Interviewer: What surface does this antibody Fv cover?

Designer: A mostly helical face of a bacterial GIY-YIG domain-containing protein, where lysines and arginines mix with aromatic side chains. None of these antibodies has been made or assayed; structures and outcomes alike are predictions.

Interviewer: The target sequence is: MKCYYTYIITNRKSGTIYTGMTNDLAVRIYQHKQKLVPGFSKKYNLNKLVWFEEHRTPQDAIDREKQIKGWKRYKKIALIEEMNPQWMDLYKGLF

The starting Fv, numbered sequentially along each chain, is: VH: QVQLVQSGAEVKKPGASVKVSCKASGYTFTDYTIHWVRQAPGQGLEWMGYIFPRDDEIKYNEKFRGKATMTSDTSASTAYMELSSLRSDDTAVYYCARDVPDRDYLGYWGQGTTVTVSS VL: DIVMTQSPSTLSASVGDRVTITCKASQDIGEVLAWYQQKPGKAPKLLISDAKYLESGVPSRFSGSGSGTEFTLTISSLQPDDFATYFCQQGGSDVDTFGQGTKLEIK

Backbone model:
């Protein structure tokens, strides 16, 4: 039984956001915090976990990631604030 | 490589309609939003709205609500914009453009379709 | 809608000059701003995203800065290929808006 995740990270409240997917959320967010994930999130120093969603299959997580990546910013902000209105870093809650 | 190829120039009479196509290639059509932007002669850029093919989500700039109708055909990787009840002030170049991931900026543009409405 | 106002409307300059174009937003948009270059008869080209990040393939003589309501595009040493019209765009709301454009001309 494996879980898959779609997640959103940011640099600050209402800041730049990045959508990703992973099969190990705690490890992936640690990698972001250590700047070990090359590309956009490293360039913008995005490492605060502000939203995530669990899925049973990798395809469901991938499909959700693609959907969210295509949304206008205001929809992504609304999604984050529905779960996390204070934009708390959810990373420590994973343990 | 990402490519957006638009249908050719159109000359119309007032009151007619026109449907502009935007055929996408080089990427997965449903993964990105297609925007429409117009540019009247000698004028700046004006955002008309977008369609996100994955969700069939459409958002119009209120200025163009009722004037423009945006659709897509996923099987043909093509977005469409229809302009109705054409007036001479609808004369413009109409662009389709694709966004970049996670951001609301237009990274790839079609070549533009000139629509001329003779009054 | 968020109104984007560019200045100047037209700018005359020579090759080698340093030029600055300004874009002002009617309300705070953070850093959610892009710059585009458009040459006559061509579609716009995205130059800078999120106020300051150069897009791939854009020459390093282009730079952007600003946050909140005031933003600048700077070309450090103008080249012949840079004579064009430049637009800013905000993407922070559900309706995108462009500045009216700045035409950069020789002399």

Heavy-chain R54 lies against target K66 and Q67, and light-chain Y53 against target K43 and Y44. How does R54T + Y53L change binding?

Designer: It erodes predicted binding, so the start remains the working design. Threonine only grazes Q67, while leucine meets target T16 and Y44. Lost packing may outweigh relief from the like charge of K66.

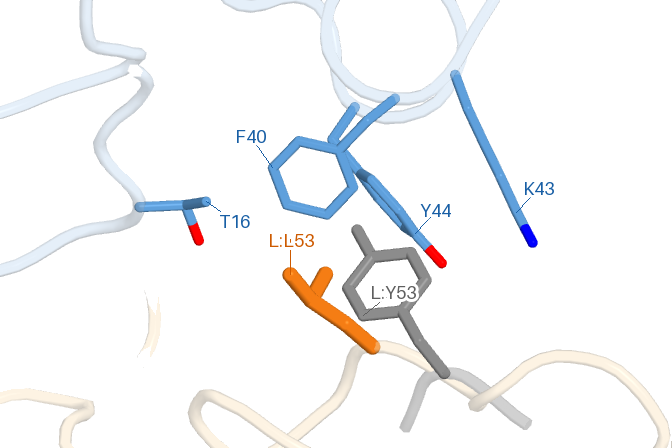
Light-chain Y53L near target T16, K43 and Y44, with the old side chain gray, the new orange and the target blue. These views use one predicted model apiece and draw its polar contacts as dashes; the text goes by what most predictions agree on, which may be fewer bonds.

Interviewer: Heavy-chain F52 covers target Q67, G70 and W71, and light-chain D96 forms a salt bridge with target K72. Would F52Y + D96K be an upgrade?

Designer: No, a large predicted downgrade, with no reliable placement of the antibody. Lysine facing lysine could repel, though the edits aren't separated.

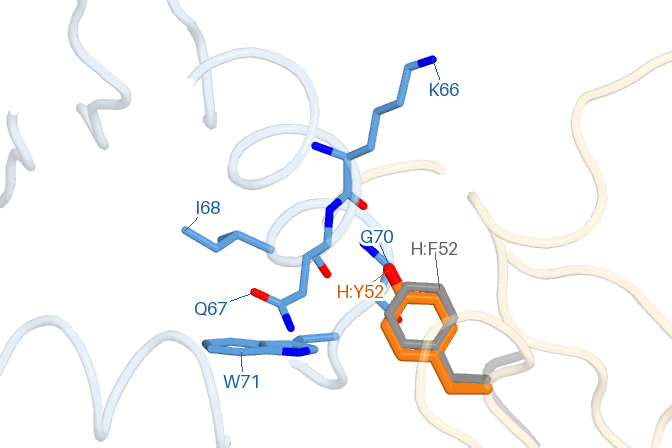
Heavy-chain F52Y, laid onto the earlier pose, near target Q67, G70 and W71.

Interviewer: Heavy-chain D104, in CDR-H3, pairs with target K72 and hydrogen-bonds to the backbone of target R73. Does D104W gain or lose affinity?

Designer: It loses much of its predicted affinity. The mutant's pose is uncertain, but bulky, uncharged tryptophan probably cannot replace those carboxylate interactions.

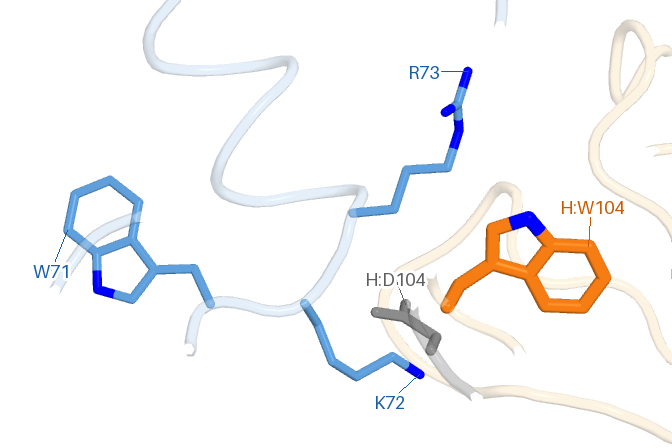
Heavy-chain D104W beside target W71, K72 and R73.

Interviewer: Heavy-chain D102 touches target Y18, hydrogen-bonds to T19 and forms salt bridges with K69 and K76. Is binding enhanced by D102P?

Designer: No, modelled binding is diminished. Proline meets target F40 and keeps a backbone bond to K76, but apparently offers too little for the polar network it removes.

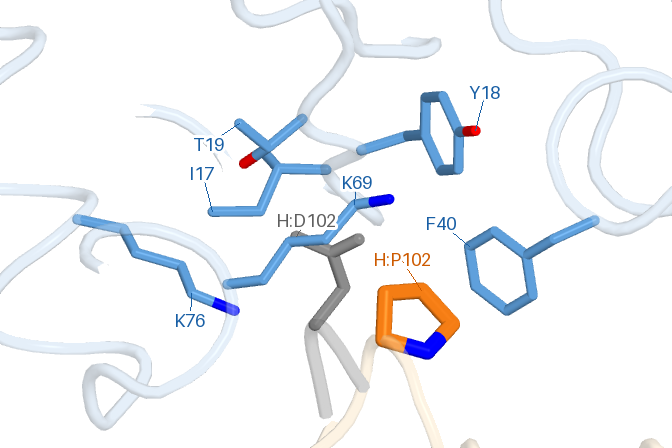
Heavy-chain D102P among target Y18, T19, F40, K69 and K76.

Interviewer: Heavy-chain R103 rests on target F40. Explain briefly what R103Q does.

Designer: It leaves predicted binding about as it is. Glutamine still covers F40, which may suffice, although heavy-chain D102 loses its bridge to target K76.

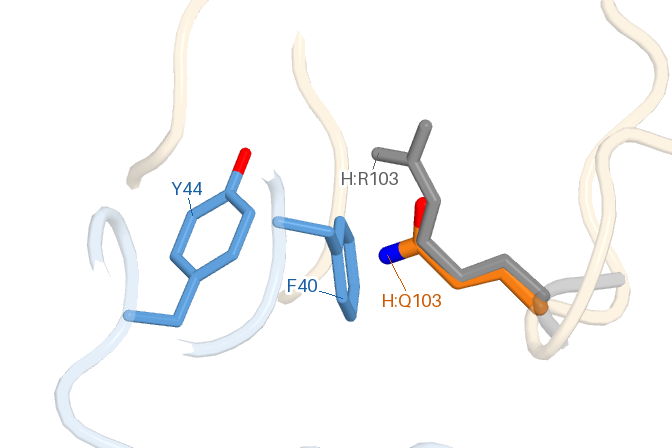
Heavy-chain R103Q beside target F40 and Y44.

Interviewer: Heavy-chain D102 has that polar network, and light-chain D94 leans on target Y74. Suppose someone swaps in D102Y + D94P. An upgrade?

Designer: Yes, a predicted upgrade, and this becomes the working design. Tyrosine packs against target Y18, F40 and K69, proline keeps the Y74 contact, and heavy-chain R54 gains a salt bridge to target D63. Aromatic packing plausibly repays the lost polar bonds, but neither edit can take sole credit.

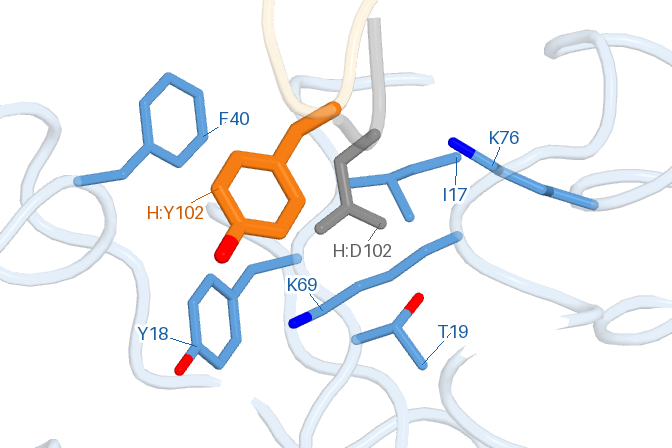
Heavy-chain D102Y among target Y18, F40 and K69.

Interviewer: Light-chain G91, in CDR-L3, just brushes target R73. Tell me whether G91T gains or loses affinity.

Designer: It gains computed affinity and joins the working design. Threonine only skims target K72 and R73, while light-chain D50 gains a hydrogen bond to target Y44, so the benefit may be indirect.

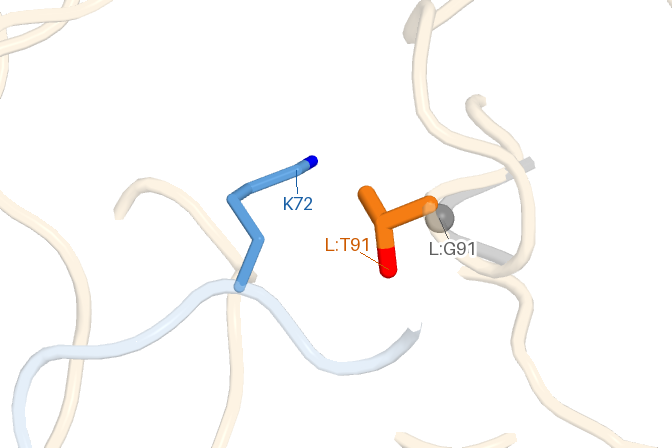
Light-chain G91T near target K72.

Interviewer: Heavy-chain R54 now reaches target D63, K66 and Q67, and light-chain Y53 sits on target Y44. Does R54D + Y53M enhance binding?

Designer: No, predicted binding is sharply diminished. Methionine contacts target K43 and Y44, but aspartate hardly reaches Q67. Losing arginine's reach and putting an acid near D63 may both hurt.

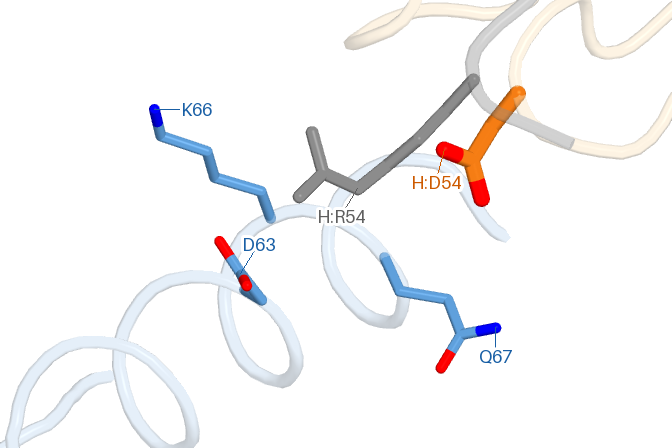
Heavy-chain R54D near target D63, K66 and Q67.

Interviewer: Heavy-chain R103 now hydrogen-bonds to target Y44 besides touching F40. How does R103E change binding?

Designer: Hardly at all, in the prediction. Glutamate drops the hydrogen bond but stays on F40, suggesting that charge matters little here.

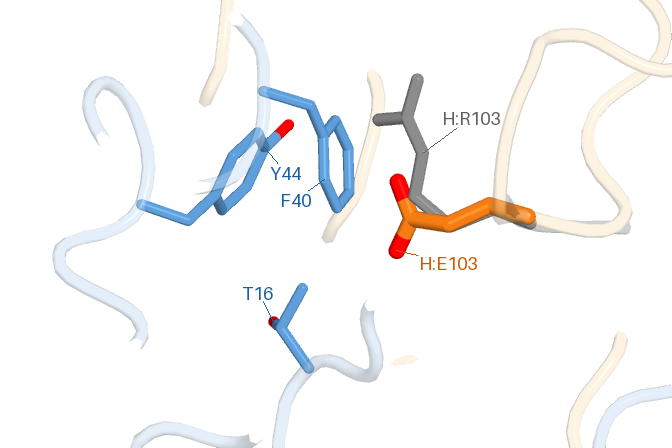
Heavy-chain R103E near target T16, F40 and Y44.

Interviewer: Heavy-chain D55 grazes target Q67, and light-chain E31 pairs with target R12. Would D55K + E31D be an upgrade?

Designer: No, a modelled downgrade. The R12 bridge survives, but lysine finds no lasting partner, and heavy-chain F52 and R54 slip off target W71 and Q67, respectively. An added positive charge may unsettle CDR-H2 on this basic surface.

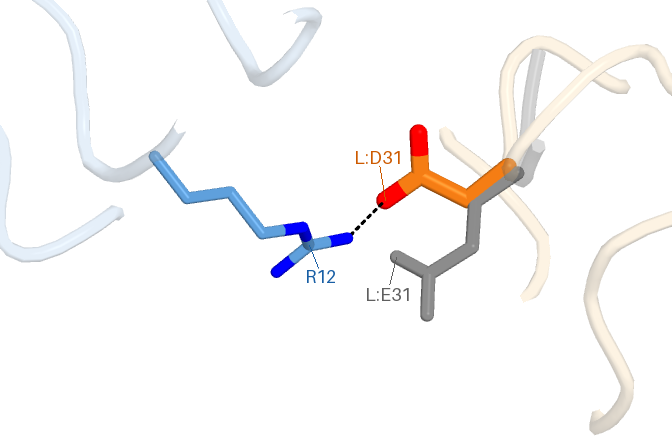
Light-chain E31D beside target R12.

Interviewer: Heavy-chain Y102 nestles against target Y18, F40 and K69, with a backbone bond to K76. Does Y102W gain or lose affinity?

Designer: Neither; expected affinity is about unchanged, and tyrosine stays. Tryptophan makes the same contacts, so the larger ring seems to add little.

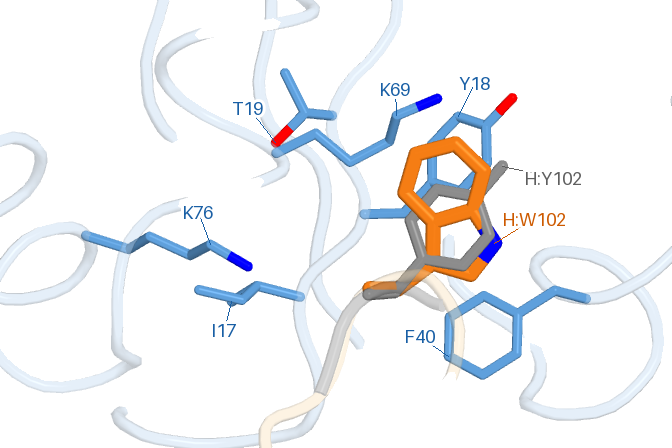
Heavy-chain Y102W among target Y18, F40, K69 and K76.

Interviewer: Heavy-chain T33 lightly touches target G70, and heavy-chain R103 contacts target F40 and Y44. Is binding enhanced by T33N + R103N?

Designer: No, it is predicted to diminish. N33 hydrogen-bonds to the G70 backbone, but N103 nearly leaves F40, and light-chain D50 switches its hydrogen bond from target Y44 to T16. Asparagine may be too short where glutamine and glutamate suffice, though T33N could contribute.

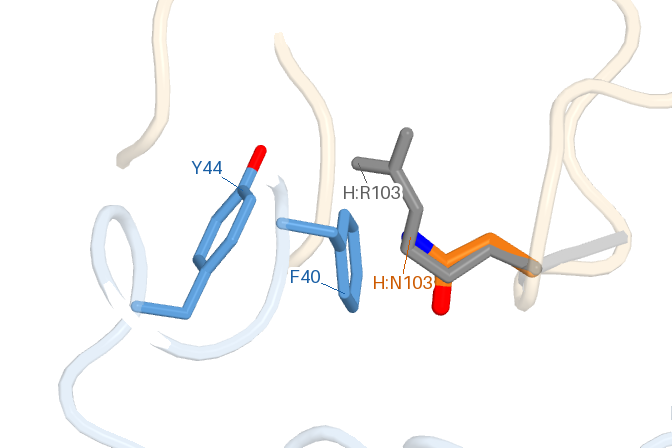
Heavy-chain R103N near target F40 and Y44.

Interviewer: Light-chain V32, in CDR-L1, lies against target R73. What does V32T do to binding?

Designer: It leaves computed binding much as it is. Threonine keeps the contact, probably because its branched shape resembles valine's. Valine stays.

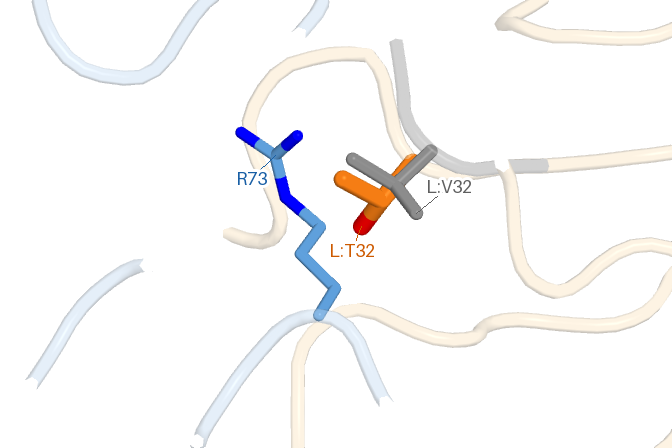
Light-chain V32T beside target R73.

Interviewer: Light-chain S49, in the framework, just reaches target Y44. Suppose S49R goes in. Is that an upgrade?

Designer: No, a steep predicted downgrade. Arginine also only brushes Y44, while heavy-chain R103 moves its hydrogen bond from target Y44 to T16. Crowding is possible, but the contacts don't explain so large a loss.

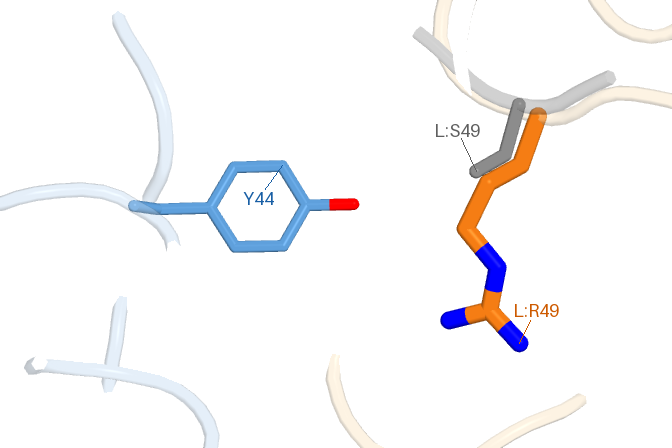
Light-chain S49R near target Y44.

Interviewer: Heavy-chain Y50 packs against target K72, and heavy-chain R54 spans target D63, K66 and Q67. Does the Y50E + R54V mutant gain or lose affinity?

Designer: It loses heavily in predicted affinity. Glutamate adds a salt bridge to K72, but valine makes no stable contact, and heavy-chain F52 leaves target W71. The new bridge apparently cannot offset losing the ring and the arginine together.

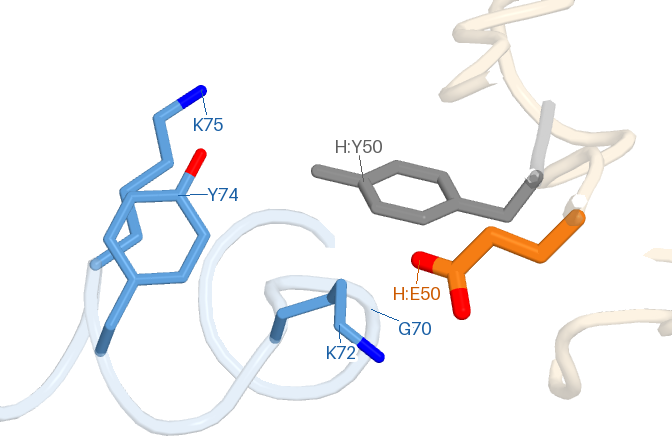
Heavy-chain Y50E near target G70, K72, Y74 and K75.

Interviewer: Heavy-chain E57, in CDR-H2, lies against target K75 in a salt bridge. Is binding enhanced by E57D?

Designer: Yes, predicted binding is enhanced, and the working design takes this edit. Aspartate keeps the K75 contacts, while heavy-chain D55 regains hydrogen bonds to target Q67 and W71. The shorter acid may let the loop settle better.

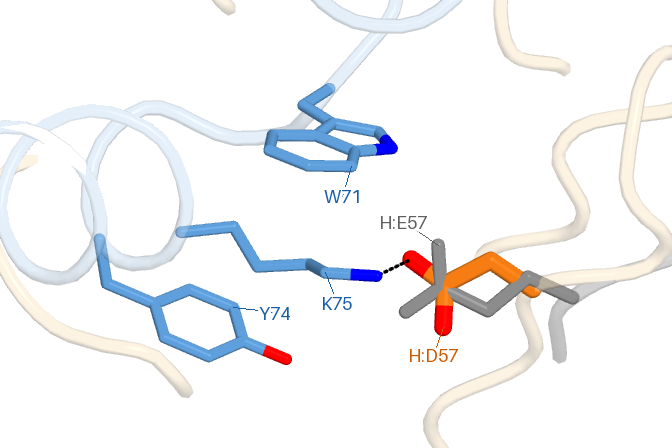
Heavy-chain E57D near target W71, Y74 and K75.

Interviewer: Heavy-chain Y102 still meets target Y18, F40 and K69, and light-chain D96 still pairs with target K72. How does Y102F + D96L change binding?

Designer: It severely erodes modelled binding. Phenylalanine keeps the packing but loses the backbone bond to target K76, and leucine has no steady partner. Losing the D96 bridge is a likely cause, even though heavy-chain H35 and D99 now engage K72, but Y102F may share the blame.

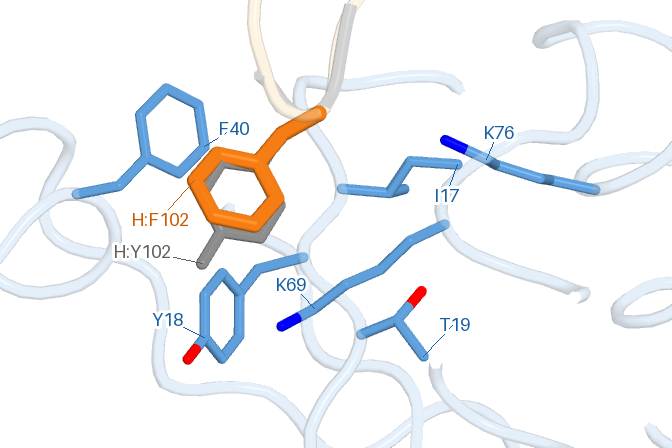
Heavy-chain Y102F among target Y18, F40, K69 and K76.

Interviewer: Which design comes out best overall?

Designer: The one carrying heavy-chain E57D + D102Y and light-chain G91T + D94P. It is predicted to bind far better than the start, with a confidently modelled interface.

Its sequence is: VH: QVQLVQSGAEVKKPGASVKVSCKASGYTFTDYTIHWVRQAPGQGLEWMGYIFPRDDDIKYNEKFRGKATMTSDTSASTAYMELSSLRSDDTAVYYCARDVPYRDYLGYWGQGTTVTVSS VL: DIVMTQSPSTLSASVGDRVTITCKASQDIGEVLAWYQQKPGKAPKLLISDAKYLESGVPSRFSGSGSGTEFTLTISSLQPDDFATYFCQQTGSPVDTFGQGTKLEIK

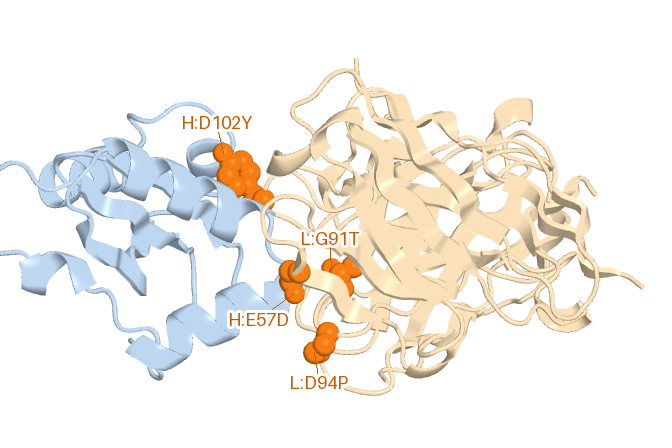
The final complex, target pale blue and antibody pale orange, with side chains that differ from the start as orange spheres.

Interviewer: What does this target want from a binder?

Designer: The predictions favor acids facing its lysines: heavy-chain D104 and light-chain D96 at target K72, and the short heavy-chain D57 at target K75. They favor an aromatic ring at heavy-chain 102, tyrosine or tryptophan, against target Y18, F40 and K69. Heavy-chain 103 seems to need enough length to reach F40, whatever its charge.

Around target Q67 and W71, they favor keeping the ring of heavy-chain F52, the long R54 and the hydrogen-bonding D55, although that evidence, as for light-chain D96, comes from paired edits. On the light chain, they prefer threonine to glycine at 91 and accommodate proline at 94 against target Y74.

They argue against removing the acids around target K72, putting proline at heavy-chain 102 or putting arginine at light-chain 49. Nor does a new salt bridge or hydrogen bond assure a predicted gain when packing is lost elsewhere.